# Antibody mutations against small ribosomal subunit protein uS8

The target is small ribosomal subunit protein uS8 from Burkholderia cenocepacia: MSMSDPIADMLTRIRNAQMVEKVSVAMPSSKVKVAIAQVLKDEGYIDDFAVKAEGAKSELNIALKYYAGRPVIERLERVSKPGLRVYRGRNDIPQVMNGLGVAIVSTPKGVMTDRKARATGVGGEVICYVA

The starting antibody Fv, with VH and VL each numbered sequentially: VH: EVQLVQSGAEVKKPGSSVKVSCKASGGTLSGYGVSWVRQAPGQGLEWMGGILPIFGITNYAQKFQGRVTITADESTSTAYMELSSLRSEDTAVYYCARRNIDGPRYFESWGQGTLVTVSS VL: NFMLTQPHSVSESPGKTVTISCTRSSGDIGRSQVYWYQQRPGSAPTTVIYVNSNRPSGVPDRFSGSIDSSSNSASLTISGLKTEDEADYYCQSYDSSLSRVVFGGGTKLTVL

Modelled complex:
Amino acid sequence: MSMSDPIADMLTRIRNAQMVEKVSVAMPSSKVKVAIAQVLKDEGYIDDFAVKAEGAKSELNIALKYYAGRPVIERLERVSKPGLRVYRGRNDIPQVMNGLGVAIVSTPKGVMTDRKARATGVGGEVICYVA
Amino acid sequence: EVQLVQSGAEVKKPGSSVKVSCKASGGTLSGYGVSWVRQAPGQGLEWMGGILPIFGITNYAQKFQGRVTITADESTSTAYMELSSLRSEDTAVYYCARRNIDGPRYFESWGQGTLVTVSS
Amino acid sequence: NFMLTQPHSVSESPGKTVTISCTRSSGDIGRSQVYWYQQRPGSAPTTVIYVNSNRPSGVPDRFSGSIDSSSNSASLTISGLKTEDEADYYCQSYDSSLSRVVFGGGTKLTVL
């Protein structure tokens, strides 16, 4: 159960760390998690991230972002899951909070926001919603 | 228990720079934020800035922006604070302090302090 | 930006109780976390209270911290005063981004 959905684990670790106002959160690294972290950074939801070797394994560290004493990330929802994958064509990717949030989409051209996916003309697997 | 060991006292002339070191002895800076706090004679504590060494992220108090540079070398577990264009009012004891980035954000370890005297 | 205001000095007799205030100039102190540091003469500061009311291991339970949202202030209370409690005490909080540090002006506690 801990590794049946590594992306859900990532999102849960971020939410839990924010609830206790941690400076950062750590997790096992993966290409998909790093790509998600890059989108979060580019969209201003986190301050930064770093990948650090821990012996034979890699660790992803995320610097969490706060404003007015609250986490900048207010909603972080897993969408596509093992056992119930969610795919959307380029014209069917939903907007989050009327465009005030983002959907993170895994596409053939990389992991990106809903806005970038539409602009690029690709659809893909909807990983999560962020607001 | 980690000790933060700072470099020795310095006497500087106005207009020069000082670089104070802060080494984590018996531990590491990995997993910690490091701040620099100064205290002029008879005065209170004044935060100058800090660094998150794992990310290389720095934040400086507005008063010191442009004059202070804070760096860290994780391989030697040492943080540095360099203050340029020194003035007599920069005479103070300079402390490094670290806090855990995975826990409560209080300064759990403080260096012994480094006296920097700026005189002509 | 905000300031944390403390009284310059307080004094009290051994065995008595003293309260040191820390008033935030703007923004709700209830939305921030307050920390208290003790600094004895010639020494680096040490933490006596973190996250409003928690004590680090080794700090006596006669040290307590509290928040009063109505006055927008925090308080450090030291009961059963001992002569070794004579020190400077600083409150500290973070700005809204939780990355910048603000100290109070400090309070000199004299135990007479």

All structures and binding effects described here, however plausible, are computed rather than measured.

## The CDR3 loops around target E21 and K22

What does VL L98Y do to binding? It is predicted to enhance it greatly. The leucine in CDR-L3 rests against target E21 and Y66. Tyrosine keeps both, reaches G69 and hydrogen-bonds to E21, so a ring with a polar tip seems to suit this partly charged patch. Elsewhere, VH D102 gains a salt bridge to target K22, while VH R105 loses its bridge to E21 and VL S96 stops packing against A68. This mutant becomes the template, the design on which further mutations are made.

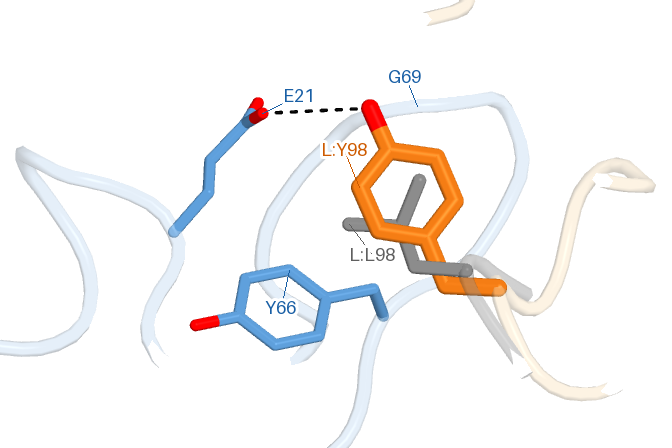
VL L98Y beside target E21, Y66 and G69, with the old side chain gray, the new one orange and target residues blue. The close-ups each come from a single predicted structure, whose polar contacts are dashed; a bond that most other predictions lack is treated as absent in the text.

Is VH G103Q likely to harm binding? Yes, the predicted harm is large. The glycine in CDR-H3 only grazes target K22. Glutamine presses against it, and VL S96 regains its packing with target A68, but the salt bridge from VH D102 to K22 disappears. The added side chain may disturb a loop shape that glycine allows. The template stays.

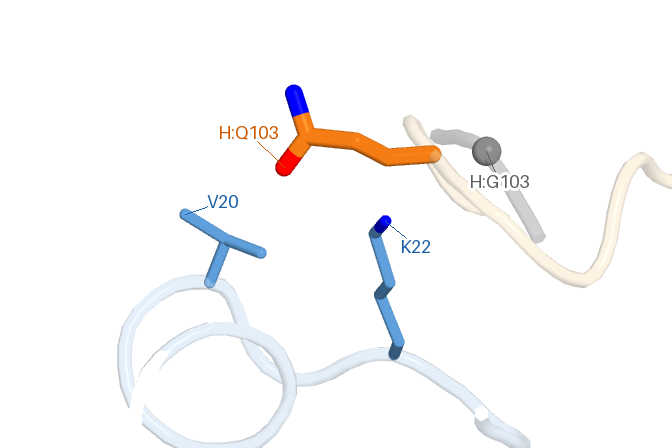
VH G103Q with target V20 and K22.

Does VH R105H + VL R31Y reduce affinity? Yes, computed affinity falls sharply. In the template, VH R105 hydrogen-bonds to the backbone of target E21 and leans on V23, while VL R31 sits near the similarly charged target R70. The mutant cannot be placed reliably. Histidine may be too short to reach the E21 backbone, but either mutation could be responsible.

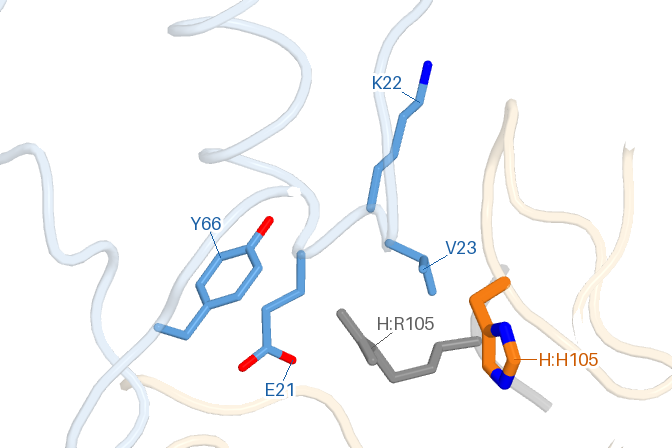
VH R105H with target E21, K22, V23 and Y66.

## CDR-H2 on the strands, VL on the loops

Is binding lower or higher after VH F55N + VL S96Y? Much lower, by prediction. VH F55 spreads across target S24, D48 to A50 and N61 to A63, and VL S96 makes backbone hydrogen bonds with target A68 and G69. The mutant's contacts are uncertain. A small, polar asparagine probably cannot cover the strands as the ring does, though its effect is not separated from the tyrosine's.

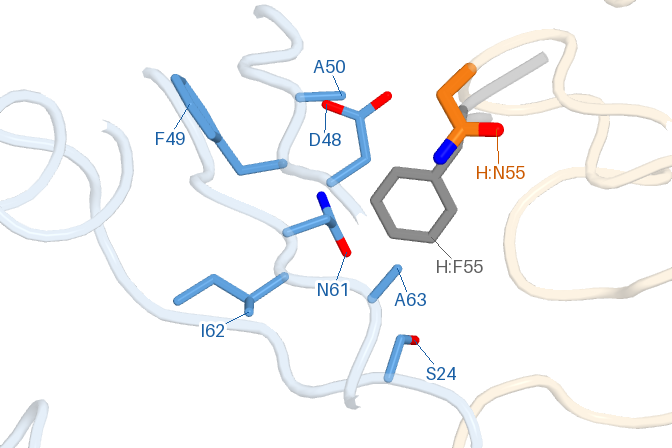
VH F55N, laid onto the template's pose, with target S24, D48 to A50 and N61 to A63.

Would one expect VL S96I + VL Y98K to bind less well than the template? Yes, far weaker binding is expected. The pair removes the tyrosine that lies against target E21, Y66 and G69, and adds a branched side chain where CDR-L3 meets the target backbone. Lysine might look like a partner for E21, but no dependable pose emerges to support that idea.

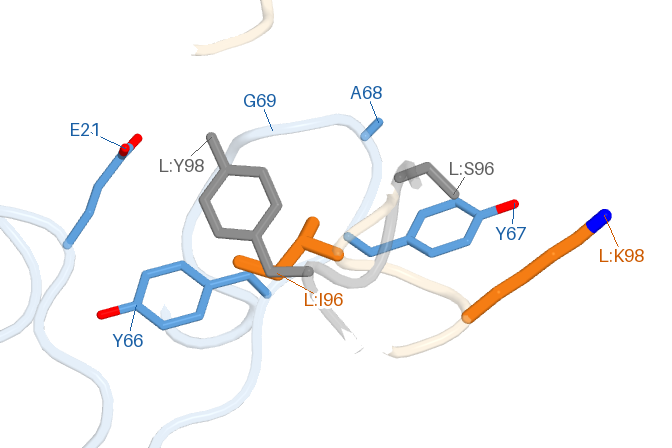
VL S96I + VL Y98K, laid onto the template's pose, with target E21 and Y66 to G69.

## The target segment from E21 to S24

What does VH R105F + VL Q33N do to binding? It severely impairs modelled binding. Both original residues hydrogen-bond to target E21, the arginine to its backbone. Phenylalanine has no side-chain donor and asparagine is shorter than glutamine, so both bonds may be lost. With the mutant's placement unresolved, this remains an inference.

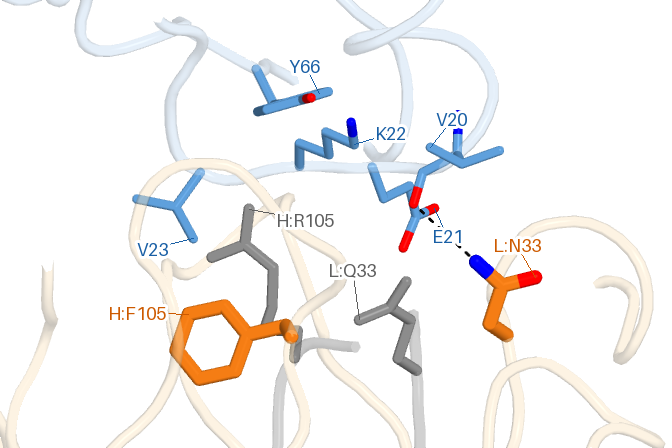
VH R105F + VL Q33N with target V20 to V23 and Y66.

Is VH I101M likely to be harmful? No, it is predicted to be about neutral. Isoleucine packs against target V23 and pairs its backbone with S24. Methionine does the same and adds a backbone hydrogen bond to V23. Another aliphatic side chain apparently serves equally well, and the template keeps its isoleucine.

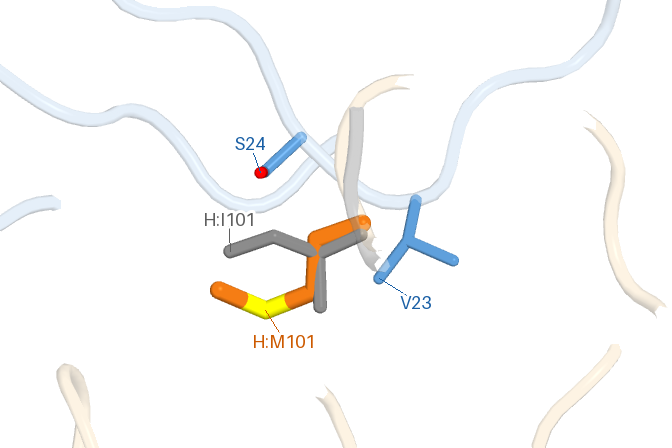
VH I101M with target V23 and S24.

## VL along the target loop from Y66 to R70

Does VL S32Y + VL Y98L reduce affinity? No, it raises predicted affinity. VL S32 in CDR-L1 has no lasting contact, whereas tyrosine lies against target A68 and G69, whose small size plausibly leaves room for a ring. The restored VL L98 touches target E21, Y66 and G69 without the hydrogen bond, and framework residue VH E74 loses a salt bridge to target K52.

This mutant becomes the template. It differs from the starting design only by VL S32Y, which therefore accounts for its advantage over the start. Tyrosine at both positions together is untested.

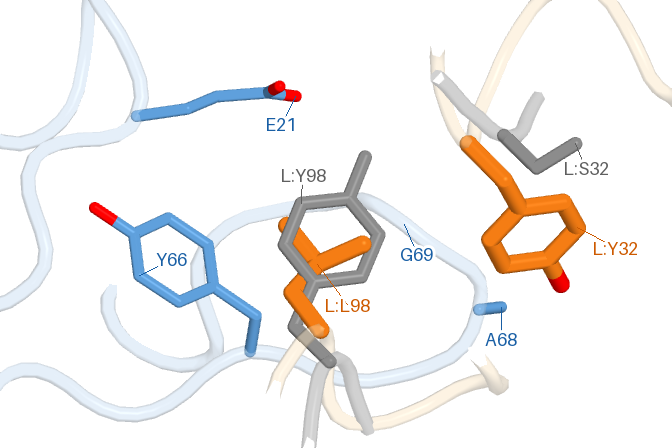
VL S32Y + VL Y98L with target E21, Y66, A68 and G69.

Is binding lower or higher after VL R31T + VL S96R? Neither; the prediction is essentially the same. Threonine trades packing against target R70, and the accompanying charge repulsion, for contact with G69. Arginine at VL 96 keeps the backbone pairing with target A68 and G69 and reaches Y67, but lacks serine's additional hydrogen bond to A68. Gains and losses may cancel, and neither mutation is kept.

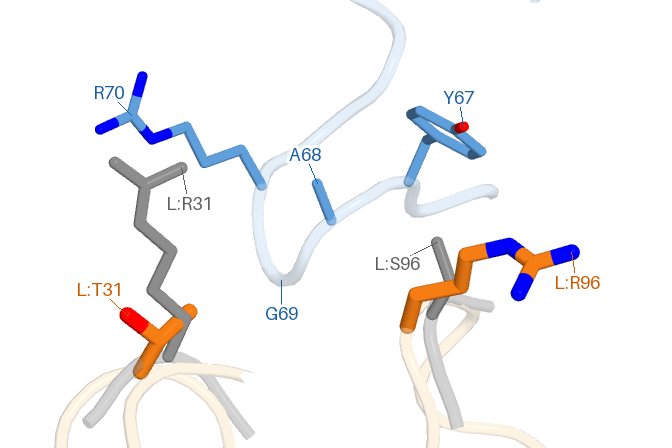
VL R31T + VL S96R with target Y67 to R70.

Is the VH I101H + VL L98E mutant expected to bind less well than the template? Yes, much weaker binding is predicted. Polar residues replace the hydrophobic ones that cover target V23 and the E21, Y66 and G69 patch, respectively. The glutamate could also repel E21. No trustworthy complex is available to show which mutation matters more.

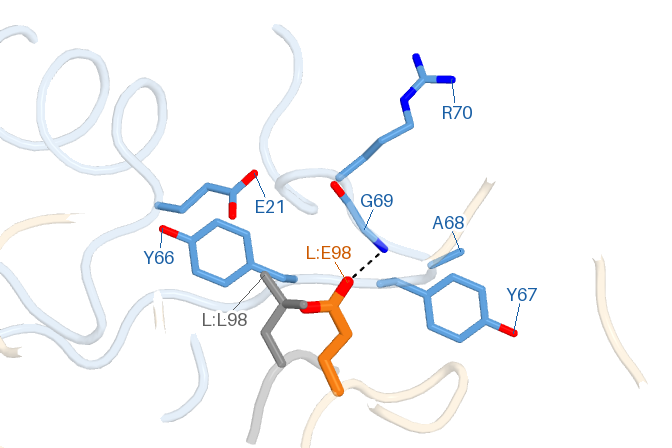
VL L98E with target E21 and Y66 to R70.

## CDR-H3 along the target strand from V23 to A26

What does VH D102W do to binding? It is predicted to enhance it. Aspartate offers a salt bridge to target K22. Tryptophan instead makes a backbone hydrogen bond with K22, lies along S24, V25 and A26, and hydrogen-bonds to N61. VH I101 now packs against target S24 too, and VH E74 recovers its bridge to K52. Covering the strand with a broad ring seems worth more than the lost charge pair. This mutant becomes the template.

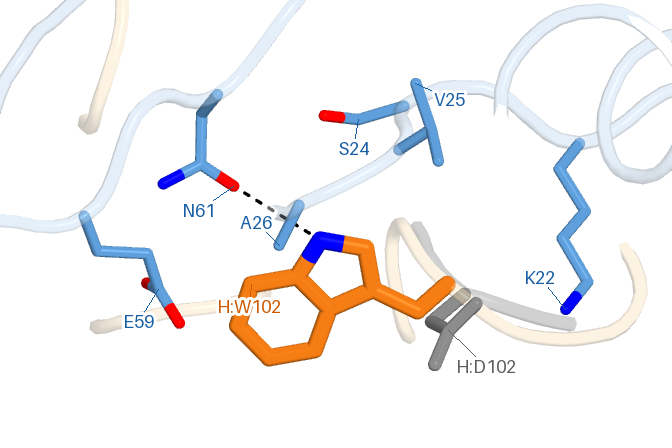
VH D102W with target K22, S24 to A26, E59 and N61.

Is VH W102R + VL S97R likely to hurt binding? Yes, the computed loss is large. The tryptophan covering the target strand is removed, while VL S97, which only brushes target Y66, becomes bulky and charged. Lost ring packing or repulsion from target K22 could contribute, but the mutant's pose is too uncertain to say.

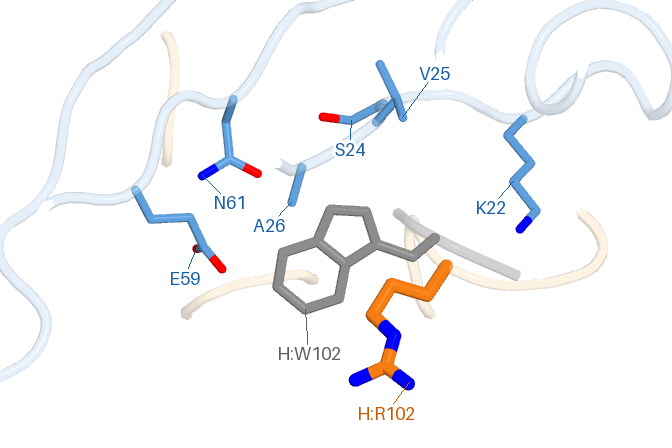
VH W102R, laid onto the template's pose, with target K22, S24 to A26, E59 and N61.

Does VH I101F reduce affinity? Yes, predicted affinity drops steeply. Phenylalanine retains isoleucine's packing and backbone bonds with target V23 and S24, so its own contacts do not explain the drop. However, VH W102 loses its hydrogen bond to target N61, and VH E74 its bridge to K52. A rigid ring may shift the fit in a way that flexible methionine, on an earlier template, does not.

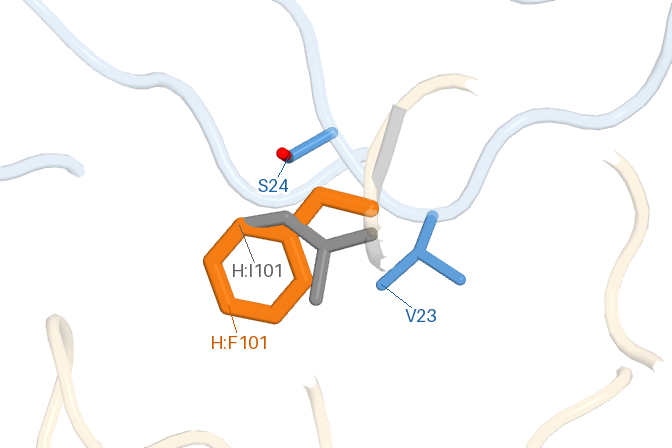
VH I101F with target V23 and S24.

## Contacts from CDR-L1, CDR-L3 and CDR-H2

Is binding lower or higher after VL R31S + VL S96V? Far lower, as modelled. Serine at VL 31 gives up the contact with target R70 and only skims E21 and G69. Valine at VL 96 touches target Y67 and A68, but loses the backbone bond to G69 and the additional bond to A68. Relieving charge repulsion apparently does not offset these losses, though neither mutation is tested alone.

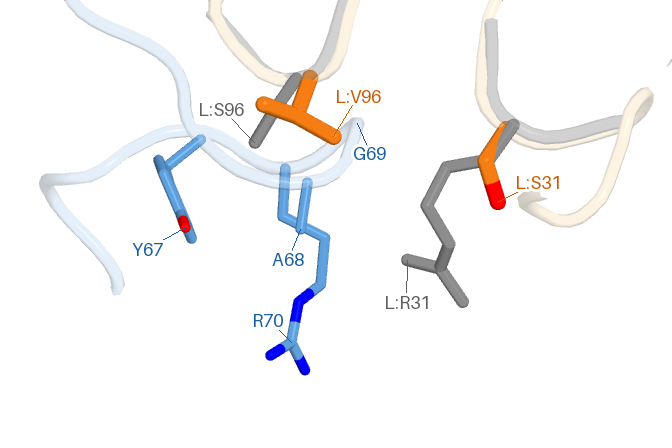
VL R31S + VL S96V with target Y67 to R70.

Would one expect VH L52Y to bind less well than the template? Yes, weaker binding is expected. Leucine and tyrosine both rest on target V23, so the contacts offer no explanation. The larger, more polar ring may simply fit less comfortably, and the template keeps leucine.

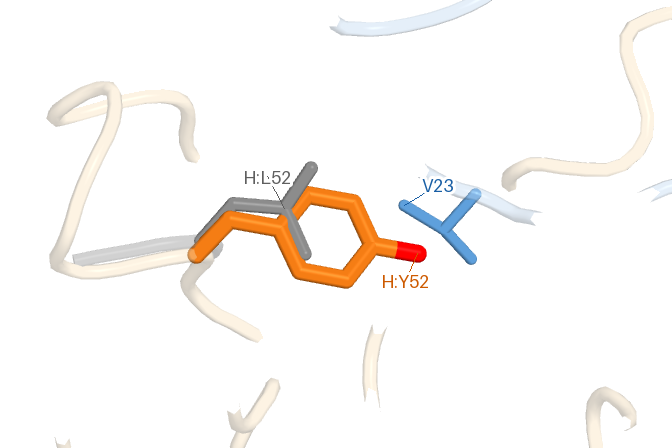
VH L52Y with target V23.

## The whole interface

The best design carries VH D102W + VL S32Y. Its interface is confidently modelled, and it is predicted to bind far better than the start.

Its sequence is: VH: EVQLVQSGAEVKKPGSSVKVSCKASGGTLSGYGVSWVRQAPGQGLEWMGGILPIFGITNYAQKFQGRVTITADESTSTAYMELSSLRSEDTAVYYCARRNIWGPRYFESWGQGTLVTVSS VL: NFMLTQPHSVSESPGKTVTISCTRSSGDIGRYQVYWYQQRPGSAPTTVIYVNSNRPSGVPDRFSGSIDSSSNSASLTISGLKTEDEADYYCQSYDSSLSRVVFGGGTKLTVL

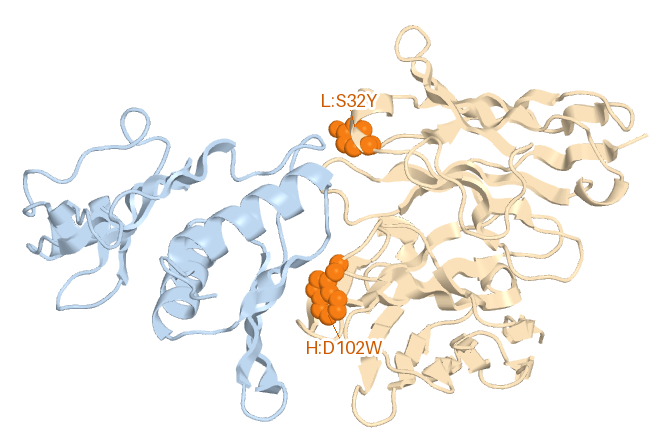
The final complex, with the target pale blue, the binder pale orange and the side chains that differ from the start as orange spheres.

Against this target, the predictions favor aromatic rings in particular places: tryptophan at VH 102 along target S24 to A26, and tyrosine at VL 32 over target A68 and G69. They also support keeping VH F55 across the strands, although it is only replaced as part of a pair. VL 98 accepts leucine or tyrosine, with tyrosine preferred when VL 32 is serine. Beside target V23, aliphatic side chains fare better than rings: leucine at VH 52, and isoleucine or methionine at VH 101.

The favored designs also retain VH G103, the hydrogen bonds from VH R105 and VL Q33 to target E21, and the backbone pairing of VL 96 with target A68 and G69. On the less direct evidence of paired mutations, the predictions argue against charge at VL 98, valine or isoleucine at VL 96, rings at VH 105 and arginine at VH 102.